# Substitutions in a nanobody against a PRD domain-containing protein

The target was a PRD domain-containing protein from Pasteurellaceae.

Target sequence: MDIQSHLKMLQVRKLIDEQIVEIVFNAQDHLAQHWHVDVNTMQVQTLLVHLANALGRIKRQHCASPLHKDFQIKIQSAVCFPVVSAMHQDILDLIPFPIPDNEQTYFLANYYSLLLDQPDILKKCN

Starting nanobody, numbered sequentially: QVQLVESGGGLVQPGGSLRLSCAASGSDIEFYGNGWYRQAPGKQRELVAHISVFDGTNYADSVKGRFTISRDNAKNTVYLQMNSLKPEDTAVYYCNEGEYIPLPDGTVILGADESWGQGTQVTVSS

Structure prediction before any mutation:
């Protein structure tokens, strides 16, 4: 199953709406064009599903509990964290509504996983 | 409300096989990641296997080649096929549903909105 089909199933089940679908594909394009991410990896496709799910929760007024503190500290202490944070801010700028701090902890974790999976991005951003 | 119910545990001789099942209700397993964890007496709970929303799988080194995670979306059920069982596999096995964020070193960050089953006992004894 690909991300288009997966997002459509979420939309049919009314877990996300068309605005969220557009945001997710805009995020995919930004990661590819600006950050030079290989967006066809399973890790990136899963990250985009996680983004869609989070935006759906936020619109339903259901905020997740924050990422476990030990992982938050690990991510914030990583050498790559400035790039994680910059990528996060770029994607936040594509979202036309506020994102709760608790949900942002999972966004950061997903970008951290991305940069570990594709470390050549760090060379291109230096 | 998401509910996960494990079954299929029991007593088995070394070298034997068991198939664990995790029946889900209140969610469609197709939209999330699923995993099996285990906890032996006096030890911490450890990841055994996980399957991503796009069917990517990952296994603990101790079970690679012996265990297989799978799911049947029509039955809303996740499975763990356990072959060549060893006394060291004795534990309570728990299924989990959530958004898994895997890292290249094999660790997995547990994502938002995780749900846990009650566990099923597996005992491997001669």
């Amino acid at each position: 199953m690909d991300i288009q089909s997966h997002l459509k199933m979420l939309q049919v089940r009314k877990l996300i709406d068309e605005q969220i679908v557009e945001i997710v594909f805009n995020a995919q394009d930004h990661l590819a064009q600006h950050w030079h991410v290989d967006v066809n990896t399973m890790q990136v496709q899963t990250l985009l599903v996680h983004l869609a799910n989070a935006l759906g929760r936020i619109k339903r007024q259901h905020c997740a509990s924050p990422l476990h503190k030990d992982f938050q500290i690990k991510i914030q202490s990583a050498v790559c964290f400035p790039v994680v944070s910059a990528m996060h801010q770029d994607i936040l700028d594509l979202i036309p509504f506020p994102i709760p701090d608790n949900e942002q902890t999972y966004f950061l974790a997903n970008y951290y996983s991305l940069l570990l999976d594709q470390p050549d991005i760090l060379k291109k951003c230096n | 409300q998401v509910q996960l119910v494990e079954s299929g545990g029991g007593l088995v001789q070394p070298g034997g096989s068991l198939r664990l099942s995790c029946a889900a209700s209140g969610s469609d397993i197709e939209f999330y990641g699923n995993g099996w964890y285990r906890q032996a007496p006096g030890k911490q709970r450890e990841l055994v296997a996980h399957i991503s929303v796009f069917d990517g799988t990952n296994y603990a080194d101790s079970v690679k080649g012996r265990f297989t995670i799978s799911r049947d979306n029509a039955k809303n059920t996740v499975y763990l096929q356990m072959n060549s069982l060893k006394p060291e596999d004795t534990a309570v096995y728990y299924c989990n549903e959530g958004e898994y964020i895997p890292l290249p070193d094999g660790t997995v960050i547990l994502g938002a909105d995780e749900s846990w089953g009650q566990g099923t006992q597996v005992t491997v004894s001669s």

Nothing was measured in a lab: every structure and outcome here is a computed prediction.

## Round 1: F54Y/D105K

In the binder, F54 of CDR2 lay against target M1, D2, I3, Q45, T46 and V49, while D105 of CDR3 grazed target K74. The F54Y/D105K variant's predicted grip was far looser than that of the starting design, which remained the baseline.

The binder shifted, bringing Y54 onto target H6, M9 and V49, and K105 found no lasting partner. The added hydroxyl may have been hard to bury, though the charge reversal could also have been responsible.

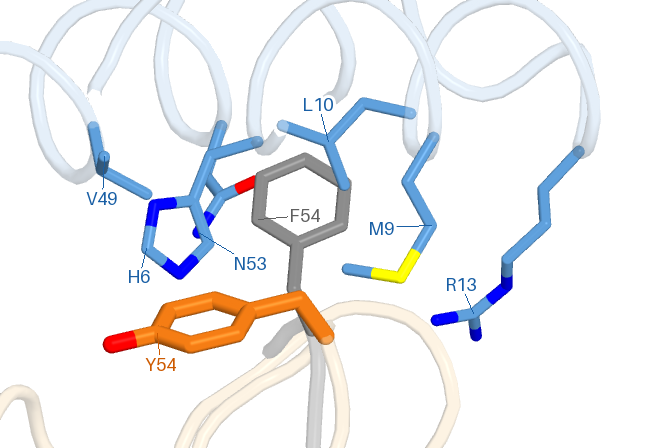
F54Y near target H6, M9 and V49, with the old binder overlaid on the new pose, the old side chain gray, the new one orange and target residues blue. Throughout, dashed lines are the polar contacts of just the one model drawn; only those that persist from model to model count as bonds in the text.

## Round 2: S52R/I109T

Binder S52 in CDR2 brushed target M42, and I109 in CDR3 rested on target L67 and F71. With S52R/I109T, predicted binding weakened greatly relative to the baseline.

T109 kept both neighbours, but R52 made no stable contact, and the binder moved, breaking its E99 hydrogen bond to target N53. Either arginine's bulk or threonine's polarity on a hydrophobic patch might explain this.

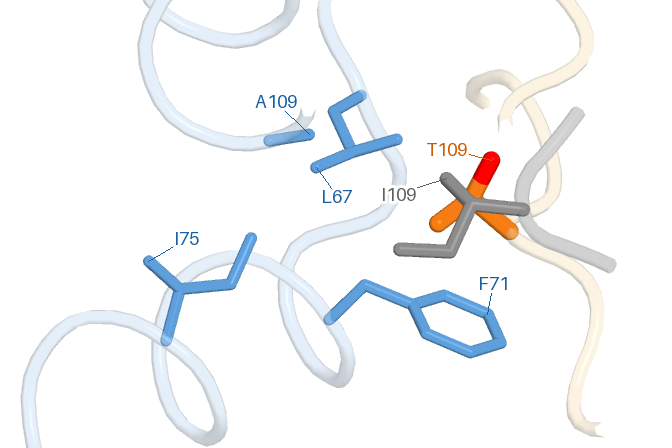
I109T beside target L67, F71, I75 and A109.

## Round 3: P102V

P102 in the binder's CDR3 hydrogen-bonded through its backbone to target S113. P102V was predicted to make the nanobody bind about the same, and was not kept.

Valine preserved that bond, and binder L103 and P104 gained contacts with target L116 and D117, respectively. The main-chain interaction apparently did not need proline's ring.

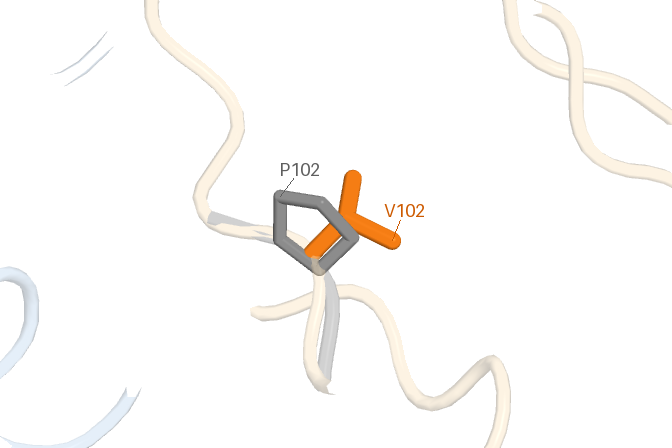
P102V, with no target residue close enough to draw.

## Round 4: F31V/L103I

Binder F31 in CDR1 spread over target H6, M9, L10, R13 and L15, while L103 in CDR3 met target Y112 and S113. Modelled binding of F31V/L103I was on par with the baseline, which stayed in place.

I103 retained both partners, whereas V31 reached only target L10. Target R13 lost its salt bridge to binder D28 but gained a hydrogen bond to the backbone of binder I29, so local adjustments may have offset the smaller side chain.

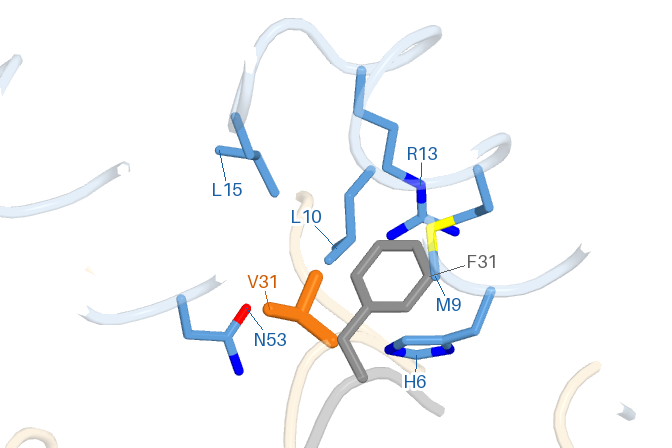
F31V among target H6, M9, L10, R13 and L15.

## Round 5: I101P

I101 in the binder's CDR3 sat against target A109 and N110. With I101P introduced, computed affinity fell sharply.

P101 only skimmed target T46, and the hydrogen bonds from binder E99 to target N53 and binder P102 to target S113 disappeared. Proline probably both removed useful packing and distorted the loop.

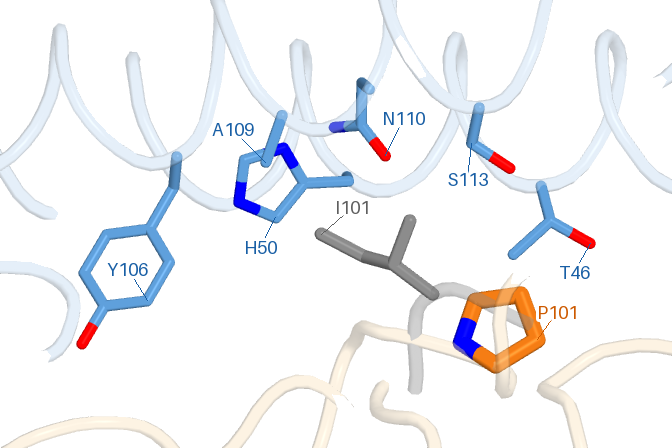
I101P with target T46, H50, A109, N110 and S113.

## Round 6: F31L/P102V

Binder F31 covered target H6, M9, L10, R13 and L15, and the P102 backbone bonded to target S113. F31L/P102V was favorable for predicted binding and became the baseline.

L31 settled on target M9, L10 and R13, and V102 kept the backbone bond. Binder F54 gained target M42, although binder D113 lost its salt bridge to target R57. Because P102V alone had been neutral, leucine seemed to make the difference, at least alongside V102. Perhaps it fitted the helix surface more easily than a rigid ring.

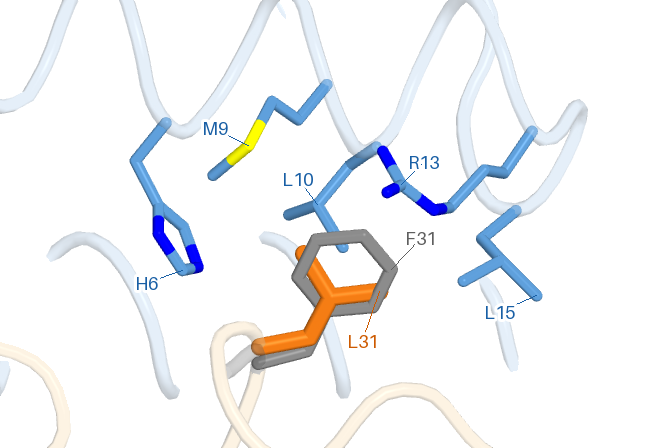
F31L against target H6, M9, L10, R13 and L15.

## Round 7: I101A

In the F31L/P102V baseline, binder I101 still contacted target A109 and N110. The I101A variant's modelled grip was far looser than before.

A101 touched only target A109, and binder E99 again lost its hydrogen bond to target N53. Alanine lacks proline's backbone constraints, so isoleucine's bulk itself appeared important, possibly for seating the neighbouring loop residues.

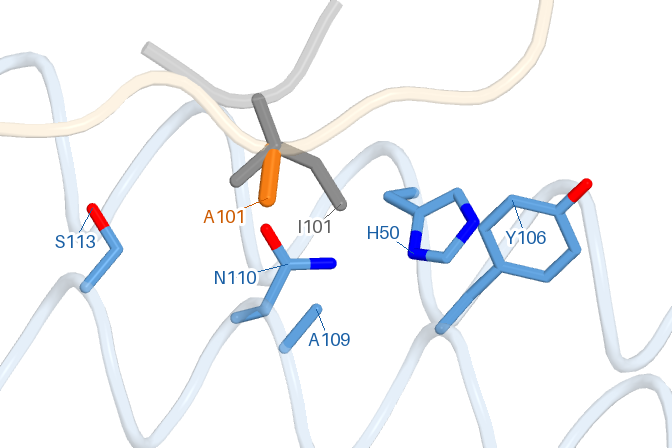
I101A near target H50, Y106, A109 and N110.

## Round 8: L31W/E99L

Binder L31 lay on target M9, L10 and R13. E99 in CDR3 touched target H50, hydrogen-bonded to N53 and formed a salt bridge with R57. For L31W/E99L, the prediction was weakened binding relative to the baseline.

W31 lay nearer the target's N terminus, on M1, S5, H6 and M9. L99 contacted target V49, H50 and N53 but could not replace the carboxylate's polar bonds. That loss was a plausible cause, though inseparable from the tryptophan's effect.

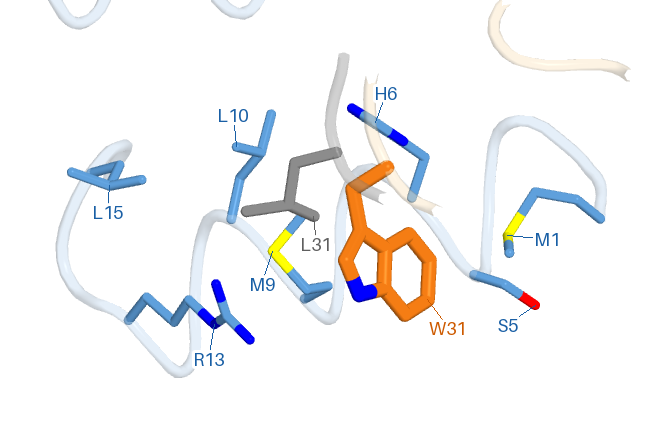
L31W with target M1, S5, H6, M9, L10 and R13.

## Round 9: L31F/D55G

Binder L31 contacted target M9, L10 and R13, whereas D55 in CDR2 had no persistent partner. L31F/D55G was predicted to make the nanobody bind worse.

F31 recovered target H6 and L15, G55 made no lasting contact, and binder E30 came off target M9. Wider coverage thus did not guarantee a better result. The ring may have fitted less well, or glycine may have loosened CDR2.

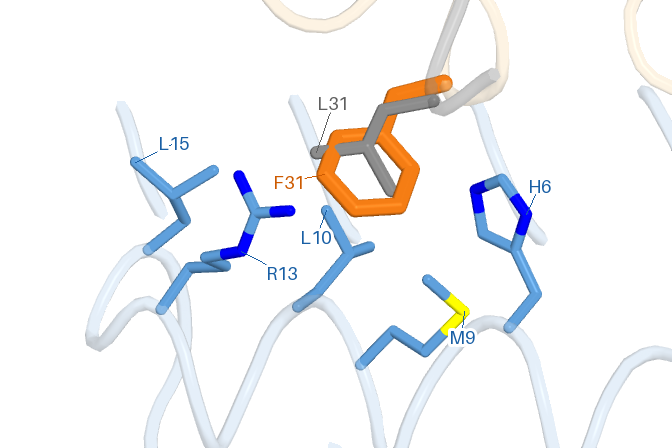
L31F beside target H6, M9, L10, R13 and L15.

## Round 10: L103I/I109V

In the binder's CDR3, L103 leaned on target Y112, S113 and L116, and I109 on target F71. Computed binding of L103I/I109V roughly matched the baseline, and neither substitution was carried forward.

I103 traded target L116 for F71, V109 stayed on that ring, and binder D105 formed a salt bridge with target K74. This patch seemed tolerant of modest changes in aliphatic shape.

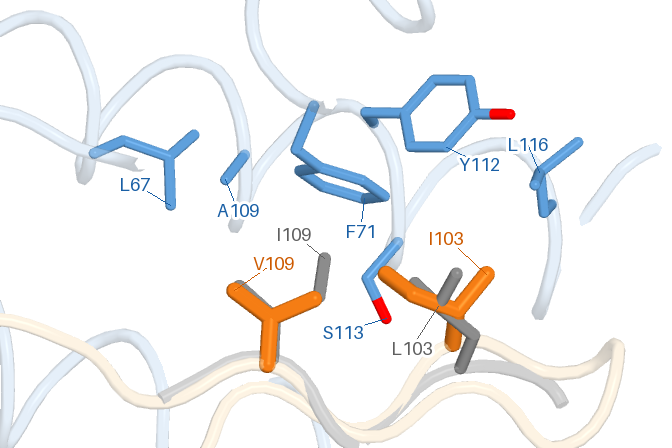
L103I/I109V around target L67, F71, Y112, S113 and L116.

## Round 11: I101T/I109T

Binder I101 abutted target A109 and N110, and binder I109 touched target F71. With I101T/I109T introduced, predicted affinity dropped steeply.

T101 kept target A109 and hydrogen-bonded to N110, while T109 remained on target F71. However, binder L103 and P104 lost target S113 and D117, respectively. The new bond probably did not repay the cost of burying hydroxyls, though neither threonine was tested alone.

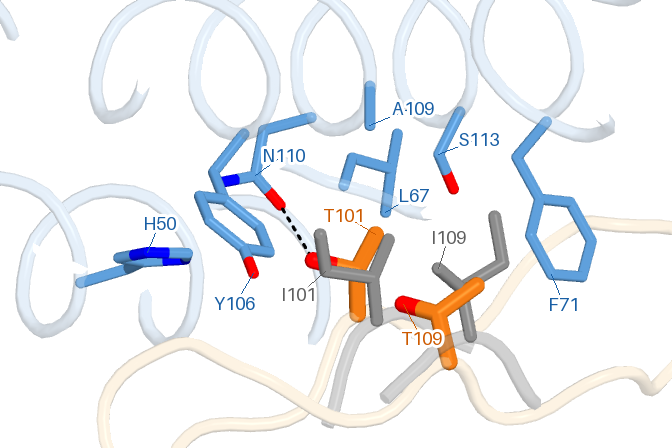
I101T/I109T with target L67, F71, A109 and N110.

## Round 12: L31S

This round changed only binder L31, which rested on target M9, L10 and R13. L31S was unfavorable for modelled binding.

S31 made only glancing contacts with that patch, and the rest of the interface held. The simplest reading was that a small polar residue could not replace leucine's hydrophobic packing.

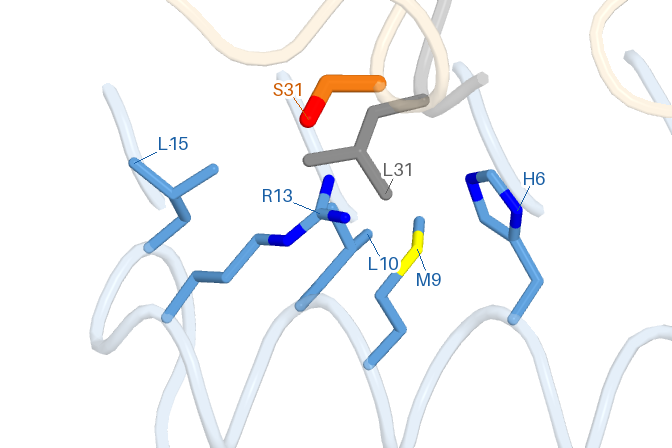
L31S facing target H6, M9, L10, R13 and L15.

## Round 13: E114Q

E114 in the binder's CDR3 had no consistent contact with the target. The E114Q variant's predicted grip was tighter than before, and it joined F31L/P102V in the baseline.

Q114 had no regular partner either, and the only other change was lost packing between binder E99 and target N53, whose hydrogen bond survived. The contacts did not explain the gain; removing a negative charge may have acted indirectly.

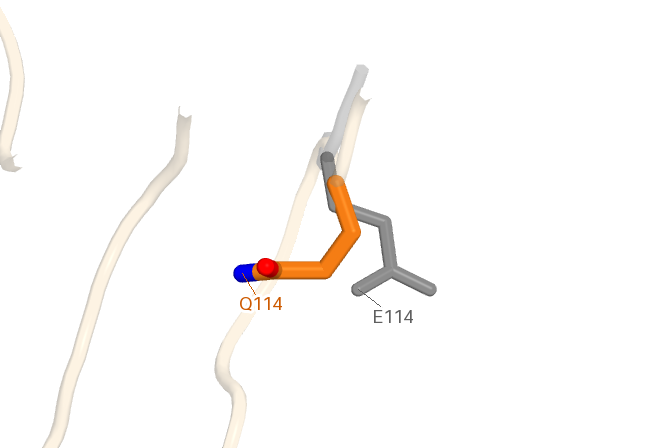
E114Q, with no target residue near enough to show.

## Round 14: L31F/Q114S

Binder L31 now touched target H6 as well as M9, L10 and R13, while Q114 remained unengaged. For L31F/Q114S, predicted binding was essentially unchanged, so the baseline stood.

F31 added target L15, S114 made no stable contact, and binder V53 and T107 reached target V49 and F71, respectively. Phenylalanine and serine seemed acceptable together, although opposing effects could have cancelled.

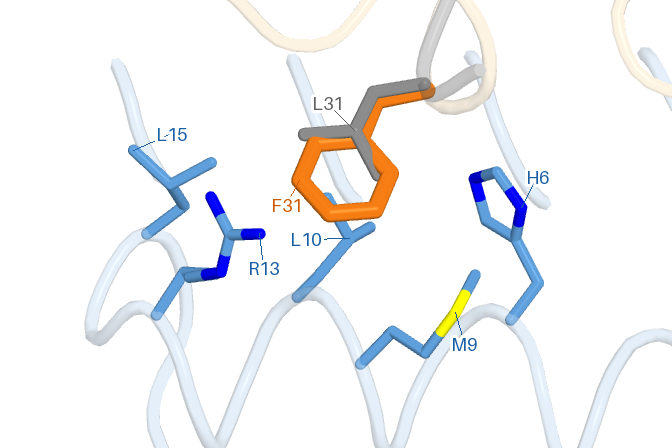
L31F among target H6, M9, L10, R13 and L15.

## Round 15: L31Y/S52R

Binder L31 sat on target H6, M9, L10 and R13, and S52 lightly touched target M42. L31Y/S52R was predicted to make the nanobody bind worse.

Y31 exchanged target H6 for L15 and hydrogen-bonded to R13. R52 lay against target M42, while binder D113 lost a hydrogen bond to target H62. Both variants carrying R52 had fared poorly, which cast suspicion on arginine without isolating it.

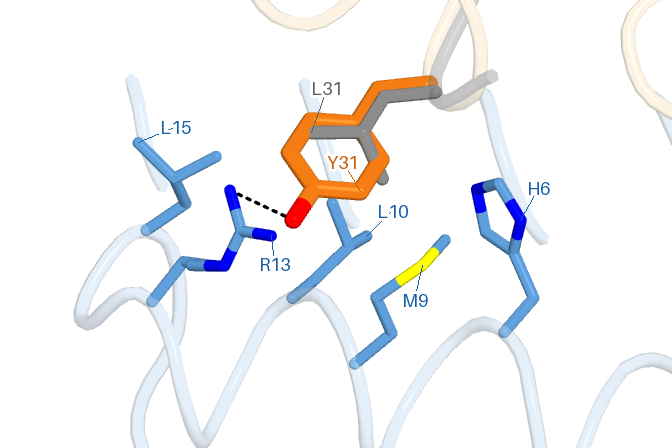
L31Y next to target H6, M9, L10, R13 and L15.

## The final design: F31L/P102V/E114Q

The best design carried F31L/P102V/E114Q and was predicted to bind far better than the starting nanobody, with a confidently modelled interface.

Final sequence: QVQLVESGGGLVQPGGSLRLSCAASGSDIELYGNGWYRQAPGKQRELVAHISVFDGTNYADSVKGRFTISRDNAKNTVYLQMNSLKPEDTAVYYCNEGEYIVLPDGTVILGADQSWGQGTQVTVSS

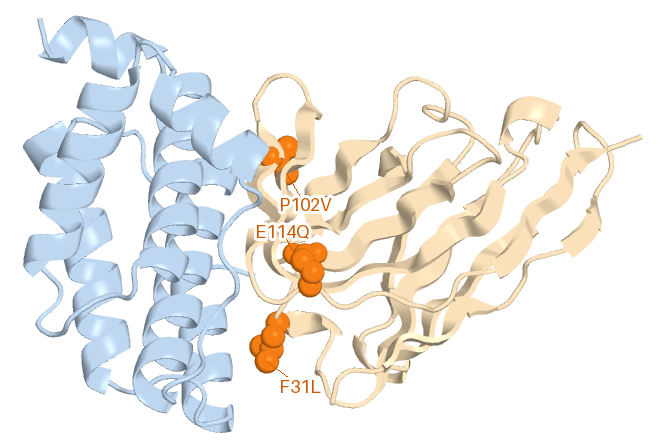
The final complex, with the target pale blue, the binder pale orange and the F31L/P102V/E114Q side chains as orange spheres.

## What this target wants from a binder

The predictions favored hydrophobic packing on the target's helices, supported by acidic residues at its arginines. Binder position 101 had the clearest need for a substantial nonpolar side chain, with isoleucine on target A109 and N110. Position 31 did best with leucine against target M9, L10 and R13, though phenylalanine and valine were tolerated in some combinations. Binder positions 103 and 109 accepted similar aliphatic residues, 102 kept its backbone bond as proline or valine, and 114 did better as glutamine than glutamate.

The best model also retained binder F54 against the target's N terminus and its M42 to V49 stretch. Binder D28 paired with target R13, and binder E99 and D113 with target R57, although none of these binder residues was tested alone.

The predictions argued against proline or alanine at binder position 101 and serine at 31. F54Y, D105K, S52R, D55G, E99L, L31W, L31Y and threonine at 101 or 109 also warranted caution, but were tried only in pairs.